Researcher: The target is a nuclear transport factor 2 family protein from Bacteroidota.

Target sequence: MTNKLITTAYNAFNARDIDAALATMTPNVRWPKAWEGDFVTGYDEIRDYWTRQWSEINPKVDPETITQLPNGRTEVTVHQVVKDLAGSIVFDGYVKHIFTITDNRIAAMEIAQIPENADL

Starting minibinder: GIEEHIERLRRTLREVYEQEEESKVVLAAIEEAERRVAAEVGEDGELKRELIWLKLQRGATKVYIQALKEYAARIVAKIAELEEELRRERQ

Predicted complex (target, then binder):
């Protein structure tokens, strides 16, 4: 179930199907702006951000490994290829995304950069 | 005990603040490189791709800095919780 939700979101993003991608998310979803920095919240802000992003770059994000973490979190190892609008590769590498799932919808995504701390 | 737990968190917090300051220096360097390339890019395909790469690095660095700020805030909140617990135990 969780894996299907997440792969649906990535497939929708790669197809540029914003409505299908947003359908996998909660209405107040929190999403990082990896292209611009900072975060956006909610459907309208995500739509605006992705529209701006796709006017400048052509990313493709393919999940390869999906690992369940505690407390509703899911880690995804993603093969990310970013092309310019002329089709030349600018970035080809791996990133990790952490999803928070609430009520069978994506409530937040984070780019995994901070290790877990057991003292917290 | 509680005092030792607080001390470990304070050490981690110092390290997080140091990483945040280092990342801000990296961000400034990326932004300067971005400005230089943007001023020269014109229609040069390789410079256009370099500019996109720099923008990707700038965005990633900004997200990392925000993540460090949020992590620091969680540490501060946990320290405050533990300090209150310690105060109650001493009464």
């Amino acid at each position: 179930m969780t894996n299907k939700l997440i792969t649906t979101a990535y497939n929708a993003f790669n197809a540029r199907d914003i409505d299908a991608a947003l359908a996998t998310m909660t209405p107040n979803v929190r999403w990082p702006k990896a292209w611009e920095g900072d975060f956006v919240t909610g459907y309208d802000e995500i739509r605006d951000y992705w529209t701006r992003q796709w006017s400048e770059i052509n990313p493709k994000v393919d999940p390869e490994t999906i690992t369940q973490l505690p407390n509703g979190r899911t880690e995804v190892t993603v093969h990310q290829v970013v092309k310019d609008l002329a089709g030349s590769i600018v970035f080809d590498g791996y990133v990790k995304h952490i999803f928070t799932i609430t009520d069978n919808r994506i409530a937040a995504m984070e780019i995994a950069q901070i290790p877990e701390n057991a003292d917290l | 005990g509680i005092e030792e737990h607080i001390e470990r968190l304070r050490r981690t917090l110092r390290e997080v603040y140091e990483q945040e300051e280092e990342s801000k220096v990296v961000l400034a360097a990326i932004e300067e490189a971005e400005r230089r390339v943007a001023a020269e890019v014109g229609e040069d395909g390789e410079l256009k791709r370099e500019l996109i790469w720099l923008k990707l690095q700038r965005g990633a660095t900004k997200v990392y800095i925000q993540a460090l700020k949020e992590y620091a805030a969680r540490i501060v909140a946990k320290i405050a919780e533990l300090e209150e617990e310690l105060r109650r135990e001493r009464q």

Modeller: All structures and binding effects discussed here are computed, not measured.

Researcher: What do His5Glu in the binder's first helix and Arg74Ile in its second do?

Modeller: Predicted affinity is about the same, so the parent stays. Glu5 loses histidine's hydrogen bond to the backbone of target Asp119, while Ile74 still touches target Leu120. Binder Ala60 gains a backbone hydrogen bond with target Ala34, which may compensate.

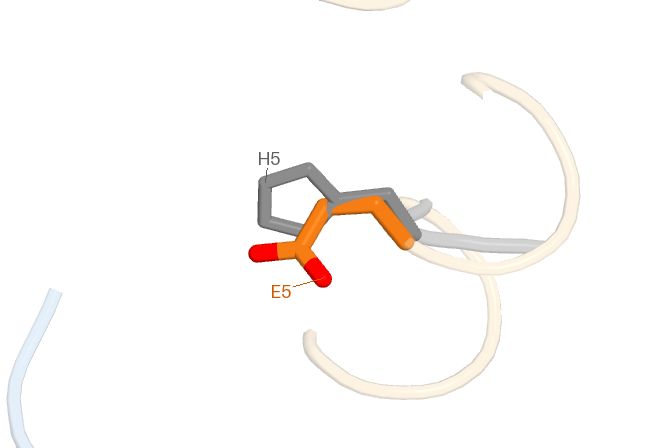
His5Glu, with the old side chain gray and the new one orange; target residues, blue in other close-ups, are too distant to appear. Here and below, any dashes link polar atoms that lie close in one sampled model; some don't hold up in repeat predictions, and the text doesn't count them.

Researcher: And Ala67Ser, in the second helix?

Modeller: It is predicted to improve binding, and this variant becomes the parent. Serine rests against target Ile114, as alanine does. Binder Val63 gains contact with target Phe39, but a hydrogen bond to target Gln113 disappears, so the contacts offer no clear explanation.

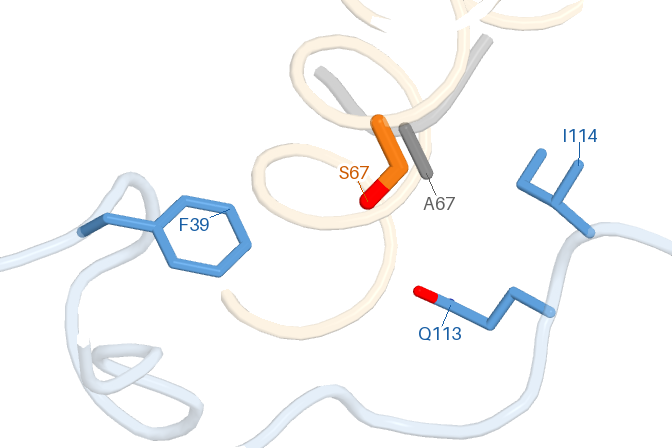
Ala67Ser beside target Phe39, Gln113 and Ile114.

Researcher: What about Leu56Ile with Ile75Leu, on the same helix?

Modeller: Predicted affinity is lower, and both are dropped. Ile56 keeps target Trp35 and Val82 and adds Phe91, while Leu75 stays on target Leu120. Binder Tyr71 trades its hydrogen bond to target Asn117 for one to Pro115. Isoleucine's branch near the backbone may fit poorly at 56, but neither change is isolated.

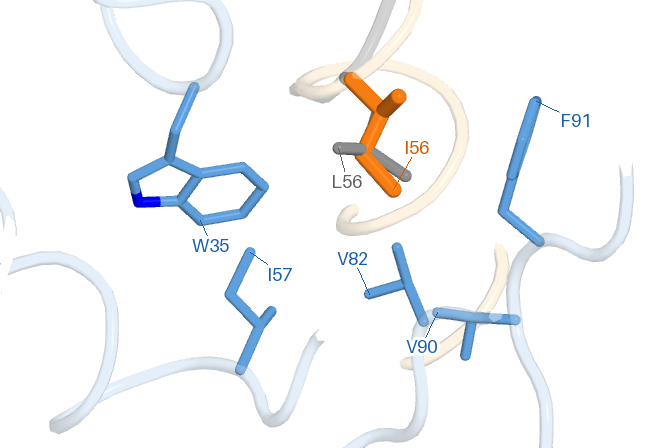
Leu56Ile among target Trp35, Val82 and Phe91.

Researcher: How do Gln66Arg and Ser67Gln fare?

Modeller: The pair is computed to be favorable and carries forward. Arg66 keeps contact with target Phe39 and adds a salt bridge to Asp38, despite the target's positive Arg30 nearby. Gln67, longer than serine, retains target Ile114, reaches Phe39 and hydrogen-bonds to the Ile111 backbone. Either change could explain the gain.

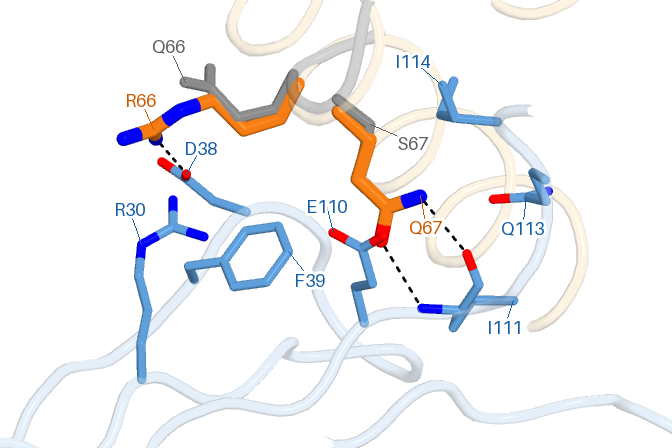
Gln66Arg and Ser67Gln with target Arg30, Asp38, Phe39, Ile111 and Ile114.

Researcher: What follows from Gln67Asn with Tyr71Trp, one turn along?

Modeller: Predicted affinity is far lower, so the parent stands. Asn67 hydrogen-bonds to target Gln113 but loses Phe39, Ile111 and Ile114, plausibly for lack of reach. Trp71 keeps target Ile114 but gives up Leu120 and tyrosine's hydrogen bond to Asn117. Their separate costs are unknown.

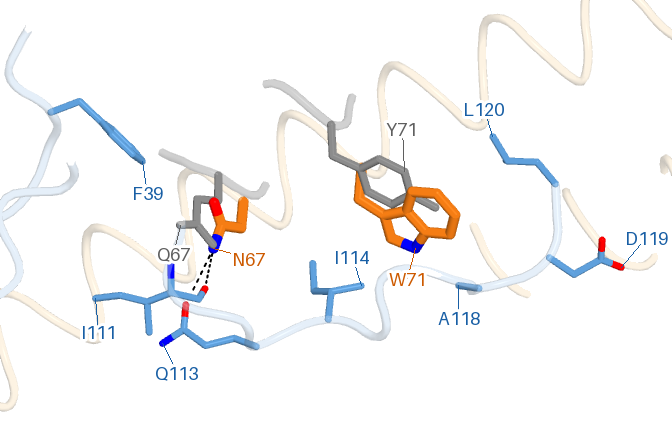
Gln67Asn and Tyr71Trp with target Phe39, Ile111, Gln113 and Ile114.

Researcher: And Ile52Asp with Lys55Arg, early in the second helix?

Modeller: They are predicted to impair binding severely and are discarded. In the parent, Ile52 lies against target Trp35, Asp84 and Val90, and binder Lys55 also touches that tryptophan. The variant cannot be placed reliably. One inference is that a carboxylate suits neither the hydrophobic surface nor the neighboring acid.

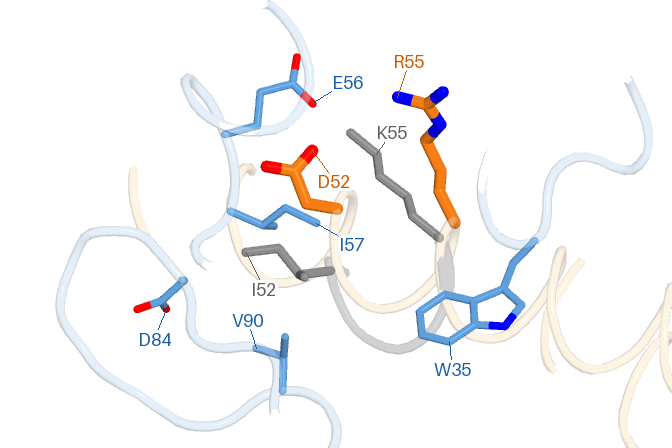
Ile52Asp and Lys55Arg with target Trp35, Glu56, Asp84 and Val90.

Researcher: Suppose Lys55Arg comes with Arg8Met, in the first helix.

Modeller: Predicted binding hardly changes, and neither is kept. Arg55 leans on target Trp35 like lysine, which points to Asp52 as the likelier cause of the previous drop. Met8 loses the salt bridge to target Asp119, and binder His5 and Leu9 also leave that residue, suggesting these contacts matter little.

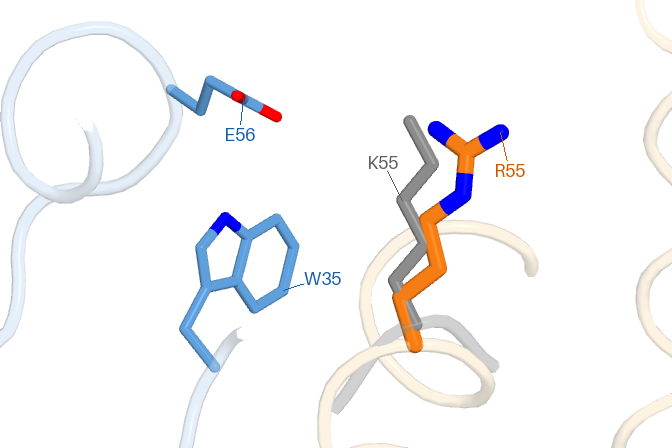
Lys55Arg beside target Trp35 and Glu56.

Researcher: What about Lys55Glu and Tyr64Lys, both in the second helix?

Modeller: The pair is computed to be roughly neutral, leaving the parent in place. Glu55 still touches target Trp35, so positive charge seems dispensable there. Lys64 keeps target Gln113 but loses tyrosine's contact with Ile114.

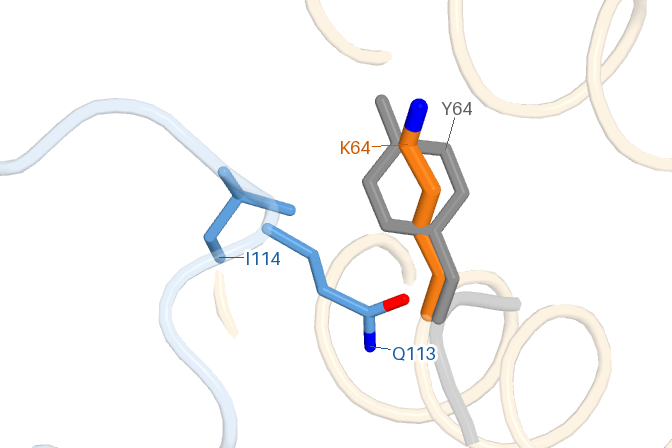
Tyr64Lys beside target Gln113 and Ile114.

Researcher: What does Leu56Thr do alone?

Modeller: It is predicted to impair binding, so leucine stays. The smaller, more polar threonine retains target Trp35 but no longer reaches Val82. This patch appears to prefer a longer hydrophobic side chain.

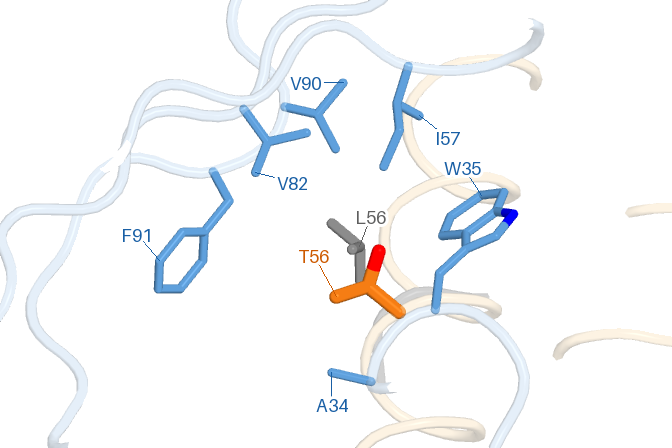
Leu56Thr among target Trp35, Val82 and Val90.

Researcher: And Ile75Phe, farther along that helix?

Modeller: Predicted affinity is similar, and isoleucine remains. The ring keeps target Leu120 and adds Asn117, while binder Tyr71 shifts its hydrogen bond from that asparagine to the backbone of target Pro115. The gains and losses may cancel.

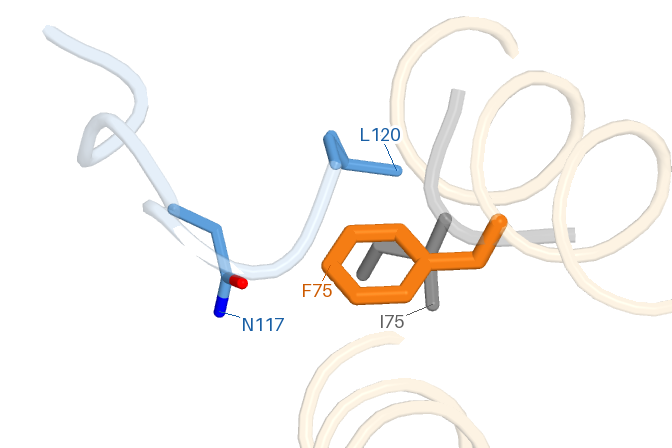
Ile75Phe beside target Asn117 and Leu120.

Researcher: How about Thr12Ser in the first helix with Glu70Ile in the second?

Modeller: Computed binding is essentially unchanged, as is the parent. Ser12 hydrogen-bonds to target Asn117, which threonine only grazes. Ile70 gives up glutamate's salt bridge to target Arg30, so one polar contact replaces another.

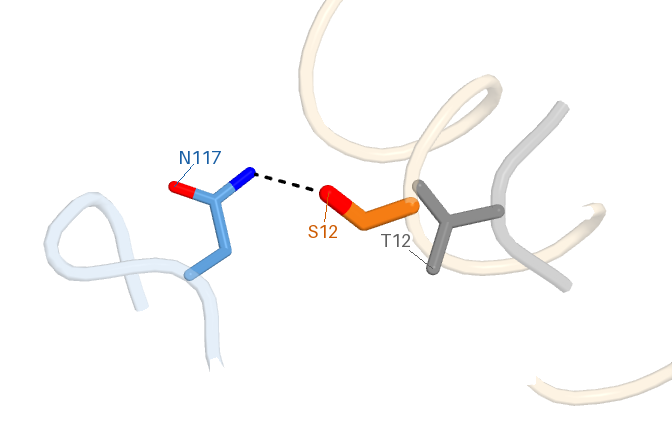
Thr12Ser beside target Asn117.

Researcher: What happens with Ile52Val and Arg66Tyr?

Modeller: Predicted affinity holds about level, and neither is adopted. Val52 loses target Asp84 but keeps the hydrophobic contacts with Trp35 and Val90. Tyr66 lies against target Asp38 and Phe39, and its hydrogen bond to target Arg30 may offset the lost salt bridge.

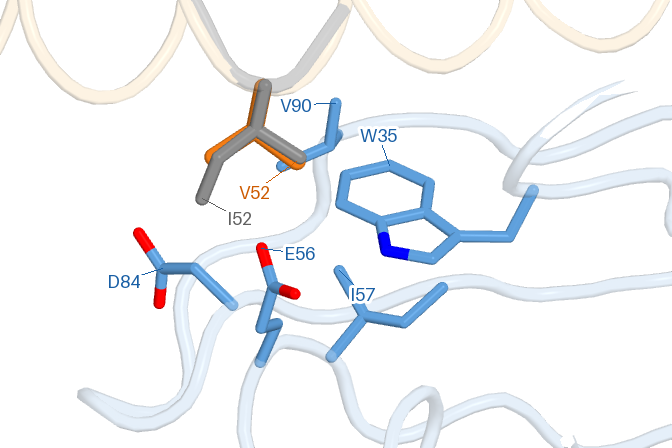
Ile52Val among target Trp35, Asp84 and Val90.

Researcher: And Arg8Lys with Leu56Met?

Modeller: They are computed to make little difference, so the parent continues. Lys8 preserves the salt bridge to target Asp119. Met56 keeps target Trp35 and Val82 and adds Phe91. Isoleucine makes those same contacts, so shape may matter: methionine and leucine both lack the branch near the backbone that isoleucine and threonine share.

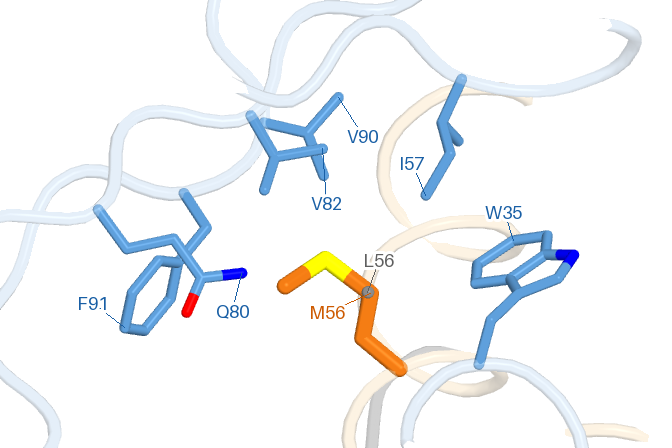
Leu56Met among target Trp35, Val82 and Phe91.

Researcher: What about Lys62Arg and Arg66Leu, midway along the second helix?

Modeller: No real shift in affinity is predicted, and both are set aside. Arg62 touches target Gly37 as lysine does. Leu66 loses the salt bridge to target Asp38 but keeps Phe39, the contact shared by every side chain tried there.

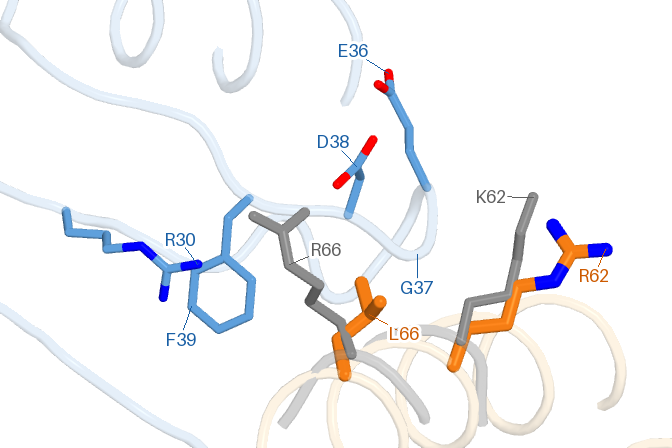
Lys62Arg and Arg66Leu with target Gly37, Asp38 and Phe39.

Researcher: How do Val63Leu and Ala73Glu, on that same helix, fare?

Modeller: Predicted affinity is higher, making this variant the parent. Leu63 keeps target Pro32 and Phe39, leaves Gly37, and adds Ala34, Asp38 and Ile111. Binder Gln67 also gains a hydrogen bond to target Gln113. Position 73 has no lasting target contact before or after, so fuller packing by leucine is the likelier cause, though it is not tested alone.

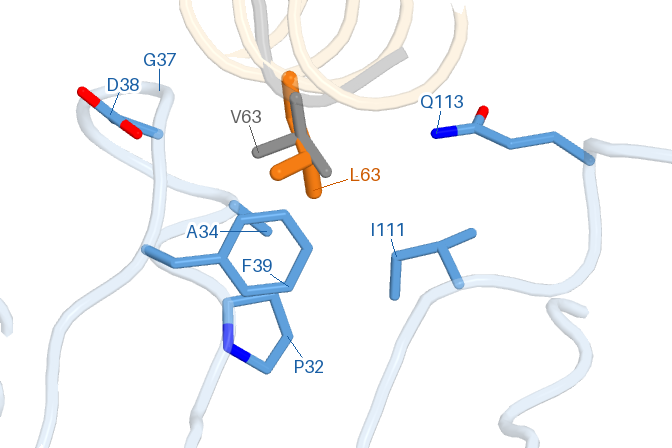
Val63Leu among target Pro32, Ala34, Asp38, Phe39 and Ile111.

Researcher: What do Gln67Ser and Tyr71Leu do?

Modeller: They are computed to be strongly unfavorable and are not kept. Ser67 retains only target Ile114, losing Phe39 and the hydrogen bonds to Ile111 and Gln113. Leu71 loses target Asn117 and merely brushes Ile114 and Leu120. Both side chains may be too short here.

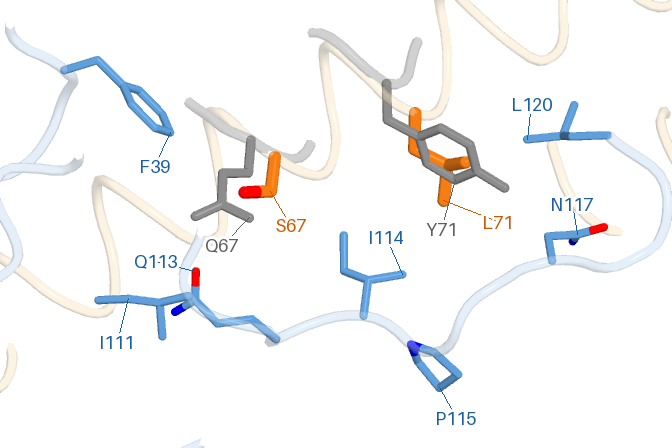
Gln67Ser and Tyr71Leu with target Phe39, Ile111, Ile114 and Asn117.

Researcher: And Tyr71Leu paired with Tyr64Arg?

Modeller: Predicted affinity is about equal to that of the parent, which stays. Leu71 touches target Ile114 but loses Asn117 and Leu120. Arg64 leaves target Ile114 and hydrogen-bonds to the Gln113 backbone. This suggests that losing binder Gln67 drives the previous drop, although Arg64 could be compensating here.

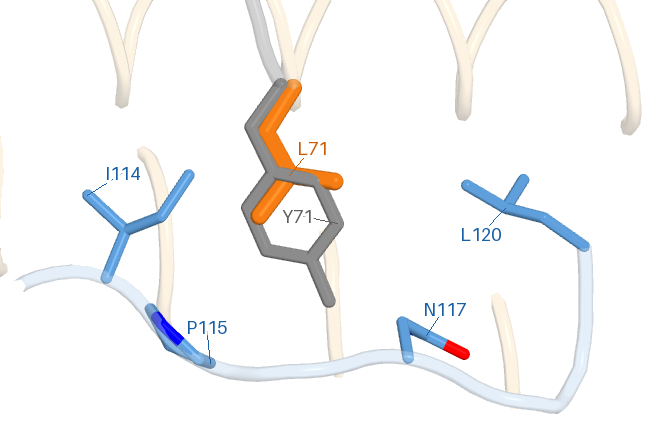
Tyr71Leu with target Ile114, Asn117 and Leu120.

Researcher: Which design comes out best overall?

Modeller: The one carrying Val63Leu, Gln66Arg, Ala67Gln and Ala73Glu. Its predicted affinity is far higher than the starting design's, and its interface is modelled with confidence.

Final sequence: GIEEHIERLRRTLREVYEQEEESKVVLAAIEEAERRVAAEVGEDGELKRELIWLKLQRGATKLYIRQLKEYAERIVAKIAELEEELRRERQ

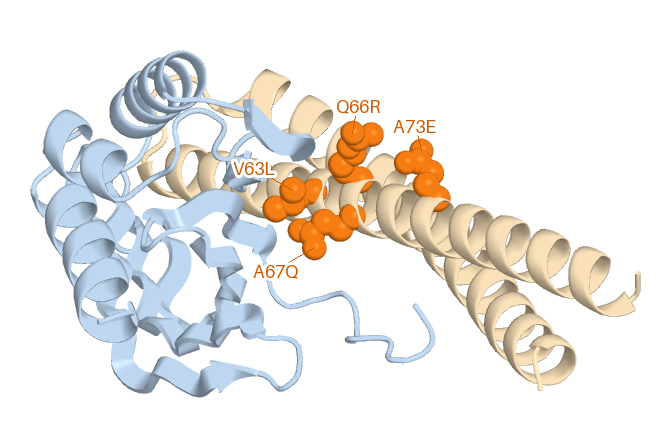
The whole final complex, with the target pale blue, the binder pale orange and side chains that differ from the start as orange spheres.

Researcher: What does this target want from a binder?

Modeller: The predictions favor an interface carried by the second helix. Binder positions 52 and 56 suit hydrophobic side chains against target Trp35, Val82 and Val90: isoleucine or valine at 52, and leucine or methionine at 56. Around target Phe39 and Ile111, they favor leucine at binder position 63 and glutamine at 67, long enough to hydrogen-bond to the target backbone. Position 66 accepts arginine, tyrosine or leucine, while 55, 64 and the first helix appear tolerant.

The predictions argue against aspartate at 52, threonine and perhaps isoleucine at 56, and shortening Gln67, at least while also replacing Tyr71. Most of these preferences come from paired changes, so each residue's share remains an inference.